Researcher: The target is a KTSC domain-containing protein from Longimicrobium sp.: MQMDYVAVSSSNIAAIAYDDAGRVLGVQFLNGREYRYHGVGRPVYMGFLGAGSKGGYFNDFVKEAYVCTRVR

The starting binder is a nanobody, numbered sequentially along its chain: QVQLQESGGGLVQAGGSLRLSCAASGHNFSIAQMGWFRQAPGKEREFVGAIGWKKGGTSYADSVKDRFTISRDNAKNTVYLEMNNLKPEDTAVYYCAAELVDYSDEDVIRFEDYWGQGTQVTVSS

Modelled complex:
């Protein structure tokens, strides 16, 4: 599954991507790790993109709310 | 089936305040998080802010930080957006969004997205 990543400005997160049909949120970290979070709705993705603090949003709304798989 | 009902929009002069409410009603759901988005004419819908339902953490767009406050009433399944020091550029249709968790199937956790119909906020200069 190929996802179109959008770069973001963050101290920890390099880019995020969203597959609307699959409800999959991709997160690439600056340390090179990449995870896919499953069951994520579009409002959460839009909030992630729009949040002033990407790391804060991830920690509060994504990290513990969804099952993830590690890509790399 | 869940419904979101927004209220509190209207016309206000620049520098003024408004408080929006959004109540979730229905059966067999729990709220994971709720938030606010807005759409000005000719622009894409943009994030305003959100609140987590269990821990209550908040997040805001930079453009509204320190002027807008999100709060919640868990007993009423309601989120609020308190908007202060309003500016003409805050003029938009404001939408409530909720992510709900369906526990009807114990083996499968299912997330569903709901949007309100929107409430108009107009800030005159």

Which site are we discussing?

Modeller: A largely helical patch of the target between P43 and A65, with nearby loops and R23 on a strand. All structures and outcomes here are computed, and none is confirmed by experiment. The starting nanobody has no reliable placement, so its contacts are unknown. Each variant is compared with the baseline, the best design so far.

Researcher: What is the expected effect of F111->I with D113->K, both in CDR3?

Modeller: They are expected to diminish binding. The variant trades away an aromatic ring and reverses a charge, but with no dependable pose, contacts cannot explain the result.

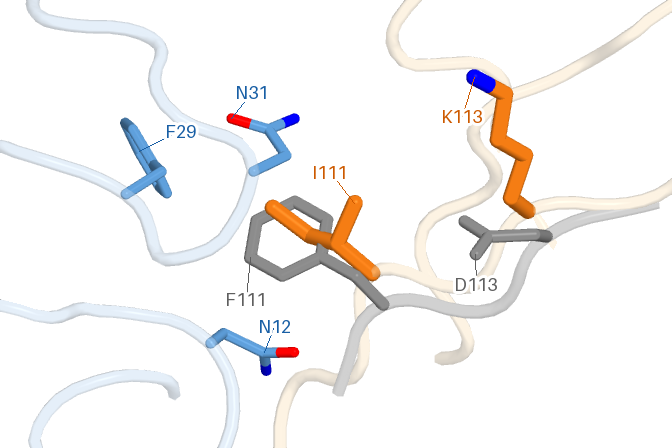
F111->I and D113->K near target N12, F29 and N31, with the old binder laid onto the new pose, old side chains gray, new ones orange and target residues blue. The close-ups each come from a single predicted structure, whose polar contacts are dashed; the description keeps to bonds found in a majority of the models.

Researcher: Which way does N28->T, in CDR1, shift affinity?

Modeller: Downward; predicted affinity drops. The binder remains unplaced, so the reason is unclear.

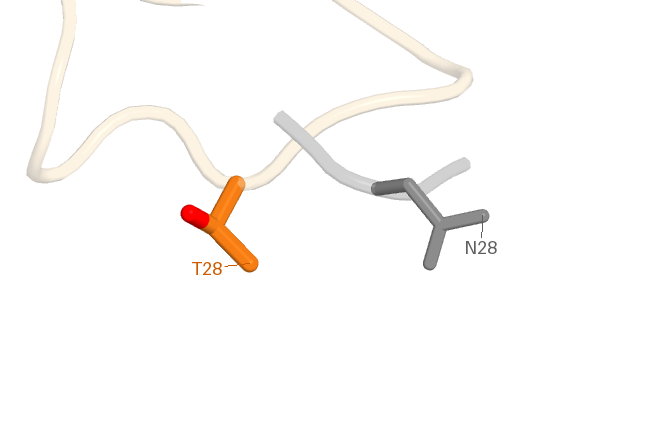
N28->T, with the old binder laid onto the new pose and no target residue close enough to draw.

Researcher: Would I51->S with S59->G, in CDR2, be preferred over the baseline?

Modeller: No, the baseline is predicted to bind better. Both swaps shrink side chains, which might loosen CDR2, but there is no trustworthy interface to inspect.

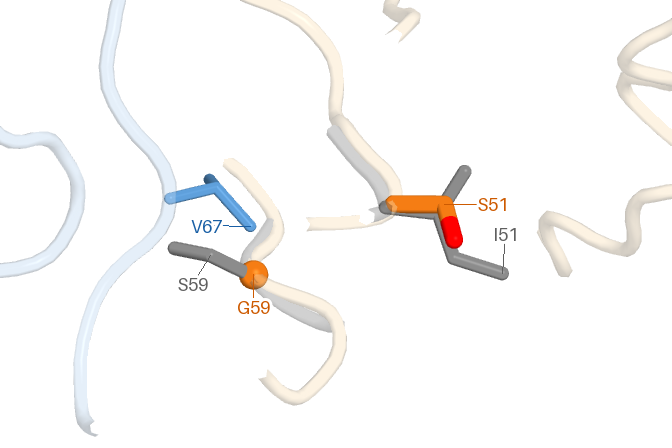
S59->G and I51->S near target V67, with the old binder laid onto the new pose.

Researcher: Good or bad for binding: F111->Y with E112->S, in CDR3?

Modeller: Very good in the prediction, and this becomes the baseline. A confident pose appears, with Y111 against the target's Y66 and S112 grazing its R23. Tyrosine adds a hydroxyl to the ring, while serine removes bulk and charge. Either could be responsible.

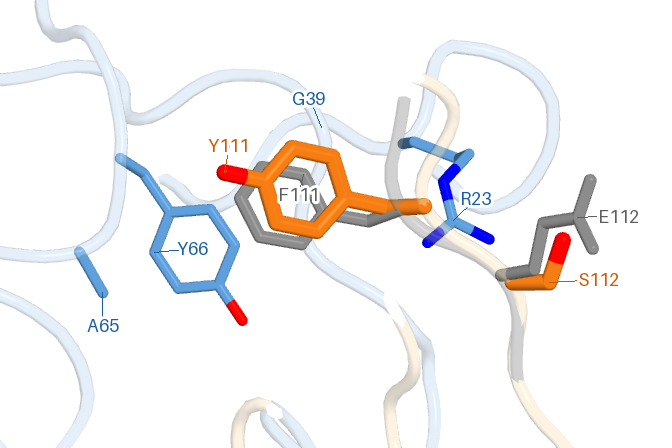
F111->Y and E112->S with target R23, G39, A65 and Y66.

Researcher: A50 in CDR2 rests against the target's F61, and Y111 against its Y66. Does A50->I with Y111->F weaken binding?

Modeller: Yes, sharply, as modelled. I50 reaches the target's Y57 as well as F61, and F111 still meets Y66. Crowding at position 50 or the missing hydroxyl may be the cost.

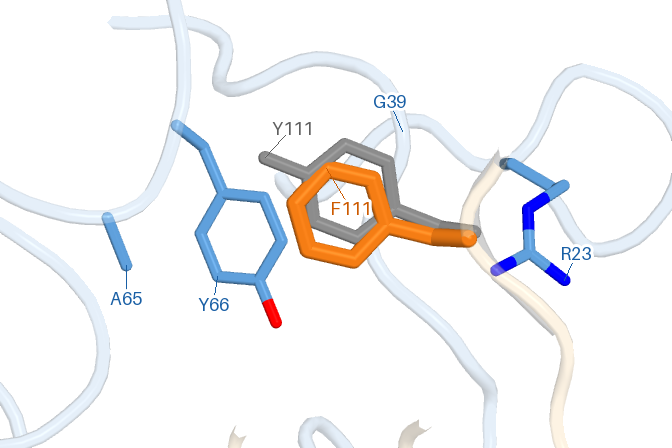
Y111->F with target R23, G39, A65 and Y66.

Researcher: Beside Y111, the binder's D113 forms a salt bridge with target R23 and lies against G41 and P43. Suppose Y111->S and D113->L are introduced?

Modeller: Predicted binding weakens greatly, and the pose becomes uncertain. Serine cannot replace a ring against Y66, and leucine cannot pair with arginine, so plausibly CDR3 loses its anchors.

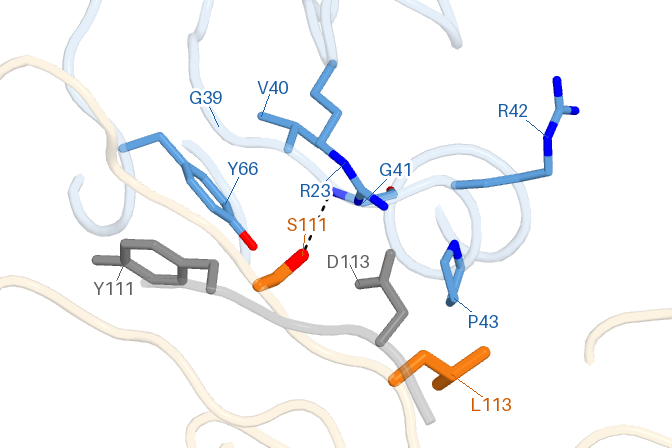
Y111->S and D113->L with target R23, G41, P43 and Y66.

Researcher: S59 in CDR2 sits against the target's Y57 and F61. What is expected of S59->P?

Modeller: It is expected to diminish binding severely. This swap alone leaves the binder without a reliable placement. Proline restricts the backbone and removes an amide hydrogen, which may distort this stretch.

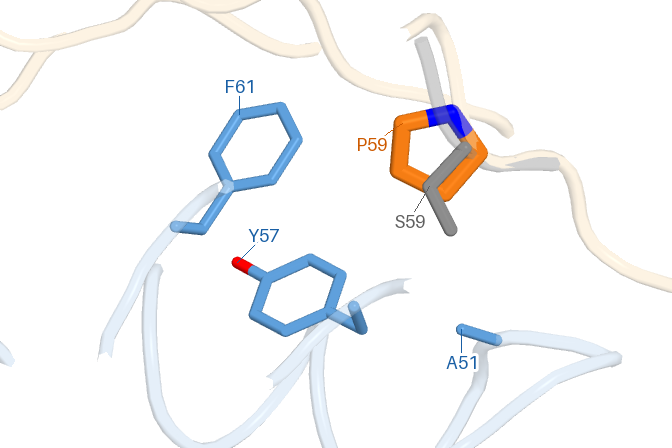
S59->P with target A51, Y57 and F61.

Researcher: The binder's G52 in CDR2 only brushes target F61, as S112 does R23. Which way do G52->A and S112->D move affinity?

Modeller: Downward, by the prediction. A52 settles against F61 and D112 still only grazes R23. Elsewhere, the binder's A97 meets P43, and the Y111 backbone hydrogen bonds to R23. These gains don't explain the decline.

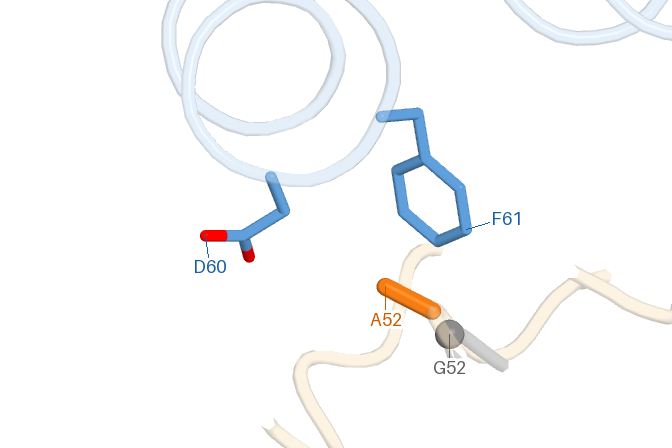
G52->A with target D60 and F61.

Researcher: I109 in CDR3 has no lasting target contact. Would I109->P be preferred over the baseline?

Modeller: Yes, it is predicted to bind better and becomes the baseline. P109 only skims the target's A65, but Y111 gains contact with A65 and a backbone hydrogen bond to R23. Proline may help by holding the loop in a shape that presents Y111.

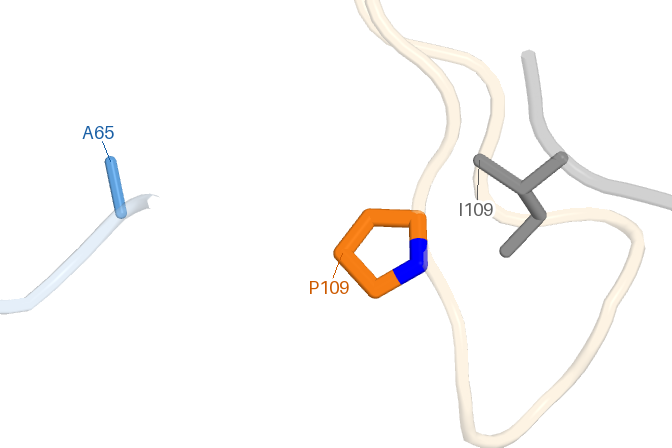
I109->P near target A65, with the old binder laid onto the new pose.

Researcher: S59 now lightly touches target A51, Y57 and F61, and P109 skims A65. Good or bad: S59->Y with P109->I?

Modeller: Very bad for predicted binding, and no dependable pose remains. Reverting the proline undoes an established gain, and tyrosine may be too large for position 59.

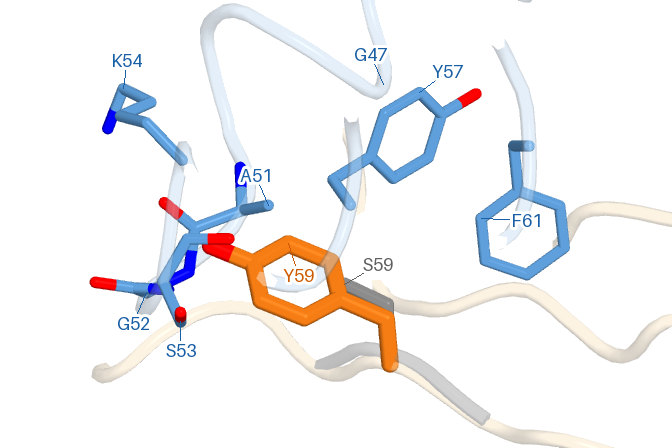
S59->Y with target A51, Y57 and F61, the variant laid onto the earlier design's pose.

Researcher: The binder's I51 and G52 brush target F61, S112 brushes R23, and D113 pairs with R23 while touching P43. Do I51->V, G52->R, S112->R and D113->E together weaken binding?

Modeller: Yes, the predicted loss is large. V51 still brushes F61, while R52 leans on it and hydrogen bonds to the target's D60 backbone. E113 keeps aspartate's contacts and adds a hydrogen bond to the target's R42 backbone. The binder's A97 gains P43, and its E99 bonds to the G41 backbone. However, R112 finds no steady partner and Y111 loses A65. A positive charge near R23 may be unwelcome, but no swap is isolated.

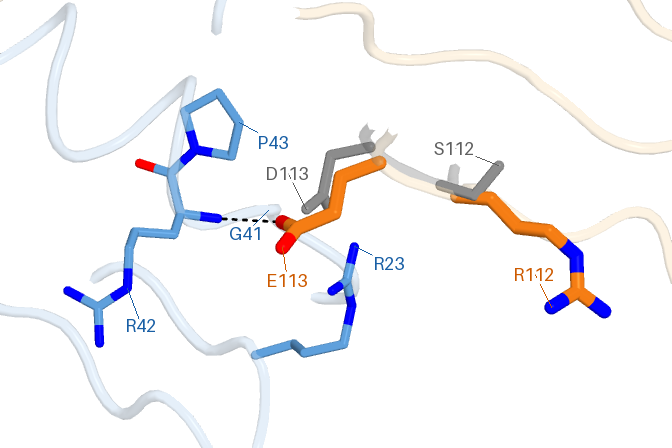
D113->E and S112->R with target R23, G41, R42 and P43.

Researcher: Q33 in CDR1 lies against target F61, and S59 skims A51, Y57 and F61. What happens with Q33->S and S59->I?

Modeller: Modelled binding weakens greatly. S33 still meets F61, I59 presses against the target's A51, G56, Y57 and F61, and the binder's E99 gains V44. Broader contact need not mean a better fit: isoleucine may crowd the site, or glutamine's reach may be missed.

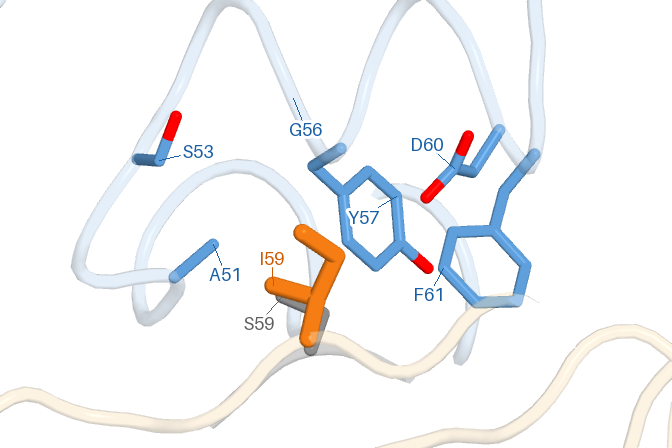
S59->I with target A51, G56, Y57 and F61.

Researcher: The binder's G52 grazes F61, and A97 in CDR3 has no steady partner. What is the expected effect of G52->A with A97->E?

Modeller: They are expected to enhance binding, and both enter the baseline. A52 rests on F61 and E97 reaches the target's P43. The binder's E99 gains V44 but loses a hydrogen bond to Y66, and Y111 loses A65. A methyl suits F61's ring, and glutamate's carbon stem can lie along proline. G52->A also appears in an earlier losing variant, so the companion swap or the background evidently matters.

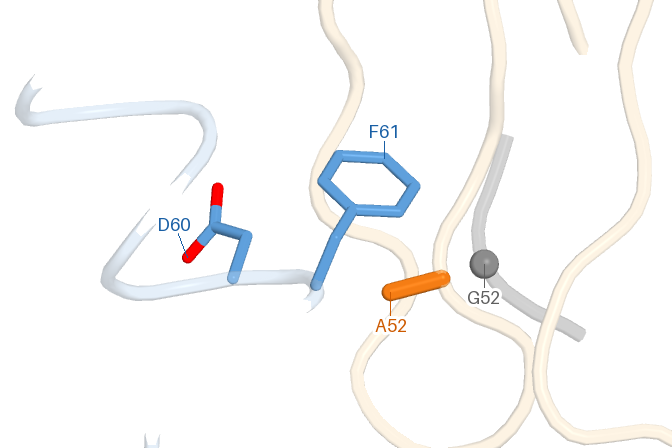
G52->A with target D60 and F61.

Researcher: S59 now sits against target F61, while Y111 contacts G39 and Y66 and hydrogen bonds to the A65 backbone. Which way do S59->F and Y111->W shift affinity?

Modeller: Steeply downward in the prediction. The binder adopts a different pose, with F59 against target H38, V67 and T69, and W111 against target R33 and Y35. The larger rings may not fit the original site together.

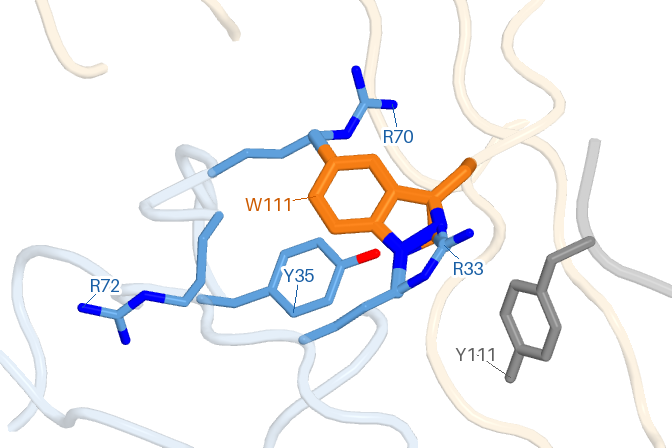
Y111->W near target R33, Y35, R70 and R72, with the old binder laid onto the new pose.

Researcher: Starting from those same baseline contacts, would S59->V with Y111->W be preferred?

Modeller: No, the baseline is predicted to bind far better. V59 meets the target's G56, Y57 and F61. W111 meets A65 and Y66, but lacks tyrosine's G39 contact and its hydrogen bond to A65. That loss could matter, as could valine's branching.

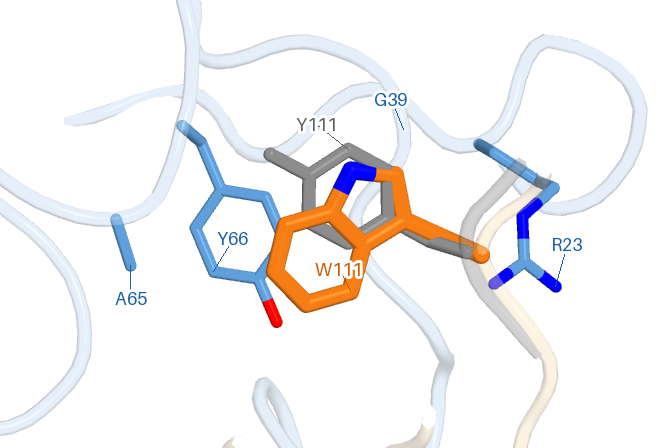
Y111->W with target R23, G39, A65 and Y66.

Researcher: The binder's I51 skims F61, and S59 rests on it. Good or bad: I51->P with S59->L?

Modeller: Very bad, as modelled, with no reliable placement left. Proline may disrupt the strand leading into CDR2, and leucine again adds bulk at position 59.

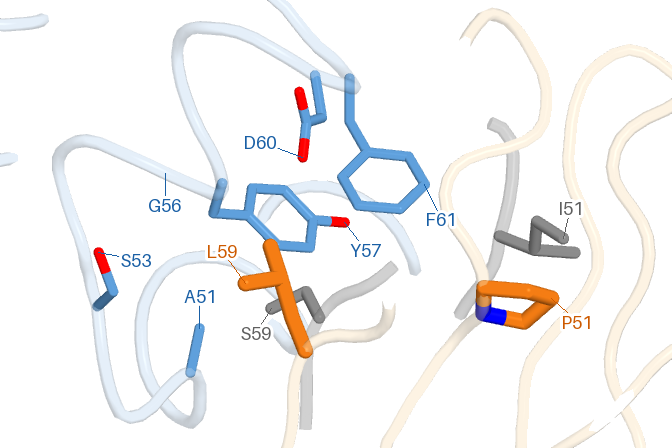
S59->L and I51->P with target A51, Y57, D60 and F61.

Researcher: G57 in CDR2 brushes target D60 and F61. A32 in CDR1, and E106 and V108 in CDR3, have no steady contacts. Do A32->L, G57->R, E106->R and V108->T weaken binding?

Modeller: No, they are predicted to strengthen it, and all enter the baseline. L32 reaches the target's Y66, while R57 lies along D60 and forms a salt bridge with it. R106 and T108 remain without partners. The new hydrophobic contact and charge pair are the likeliest contributors, though neither is tested alone.

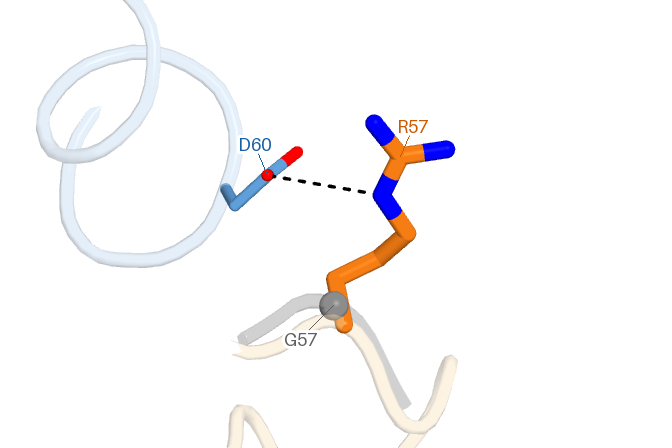
G57->R with target D60.

Researcher: L32 touches target Y66, and E99 in CDR3 touches V44. In CDR2, K55 forms a salt bridge with target E64 and T58 grazes F61. Suppose L32->W, K55->D, T58->I and E99->P are introduced?

Modeller: Predicted binding weakens. W32 contacts and hydrogen bonds to Y66, I58 still grazes F61, and the binder's R45 gains target M46. But D55 has no steady partner, P99 only brushes Y66, and Y111 loses its hold on Y66. Giving up the salt bridge probably hurts, and tryptophan may displace Y111.

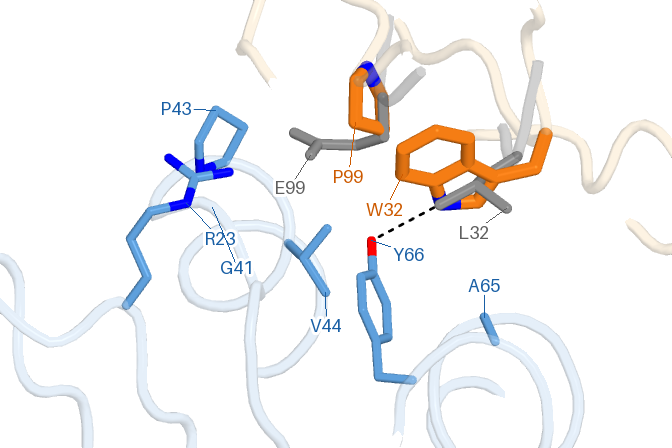
E99->P and L32->W with target P43, V44, A65 and Y66.

Researcher: Which design is best overall?

Modeller: The one carrying A32->L, G52->A, G57->R, A97->E, E106->R, V108->T, I109->P, F111->Y and E112->S. It has a confident interface and is predicted to bind far better than the start: QVQLQESGGGLVQAGGSLRLSCAASGHNFSILQMGWFRQAPGKEREFVGAIAWKKGRTSYADSVKDRFTISRDNAKNTVYLEMNNLKPEDTAVYYCEAELVDYSDRDTPRYSDYWGQGTQVTVSS

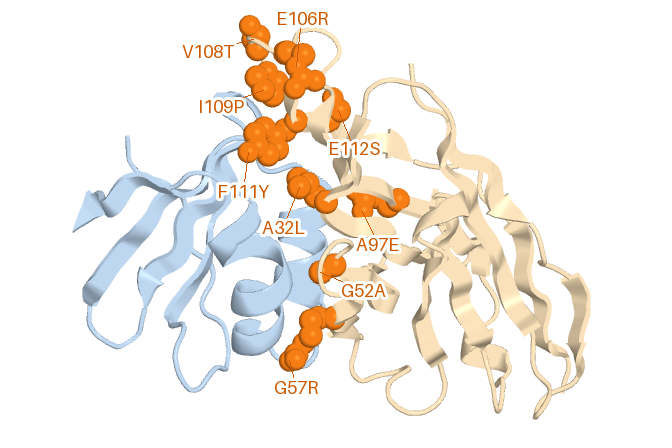
The final complex, with the target pale blue, the binder pale orange and side chains that differ from the start as orange spheres.

Researcher: What does this target want from a binder?

Modeller: The predictions favor small residues around the target's F61, namely the binder's A50, A52 and S59, alongside Q33, which also hydrogen bonds to target Y57. At the target's Y66 they favor tyrosine at binder position 111 and leucine at 32, with proline at 109 apparently shaping CDR3.

Framework aromatics cover the neighboring surface. The binder's F37 and W115 meet target P43, F37 also meets M46, and F47 lies across target G47, G50, A51 and Y57. The binder's E97 and E99 rest on P43 and V44, and its Y60 backbone bonds to that of target G52. Complementary charges complete the interface: binder D113 with R23, K55 with E64, and R57 with D60.

The predictions argue against proline or bulk at binder position 59, replacing Y111, and breaking the charge pairs, although most of that evidence comes from combined swaps. They favor a close fit over simply adding contacts.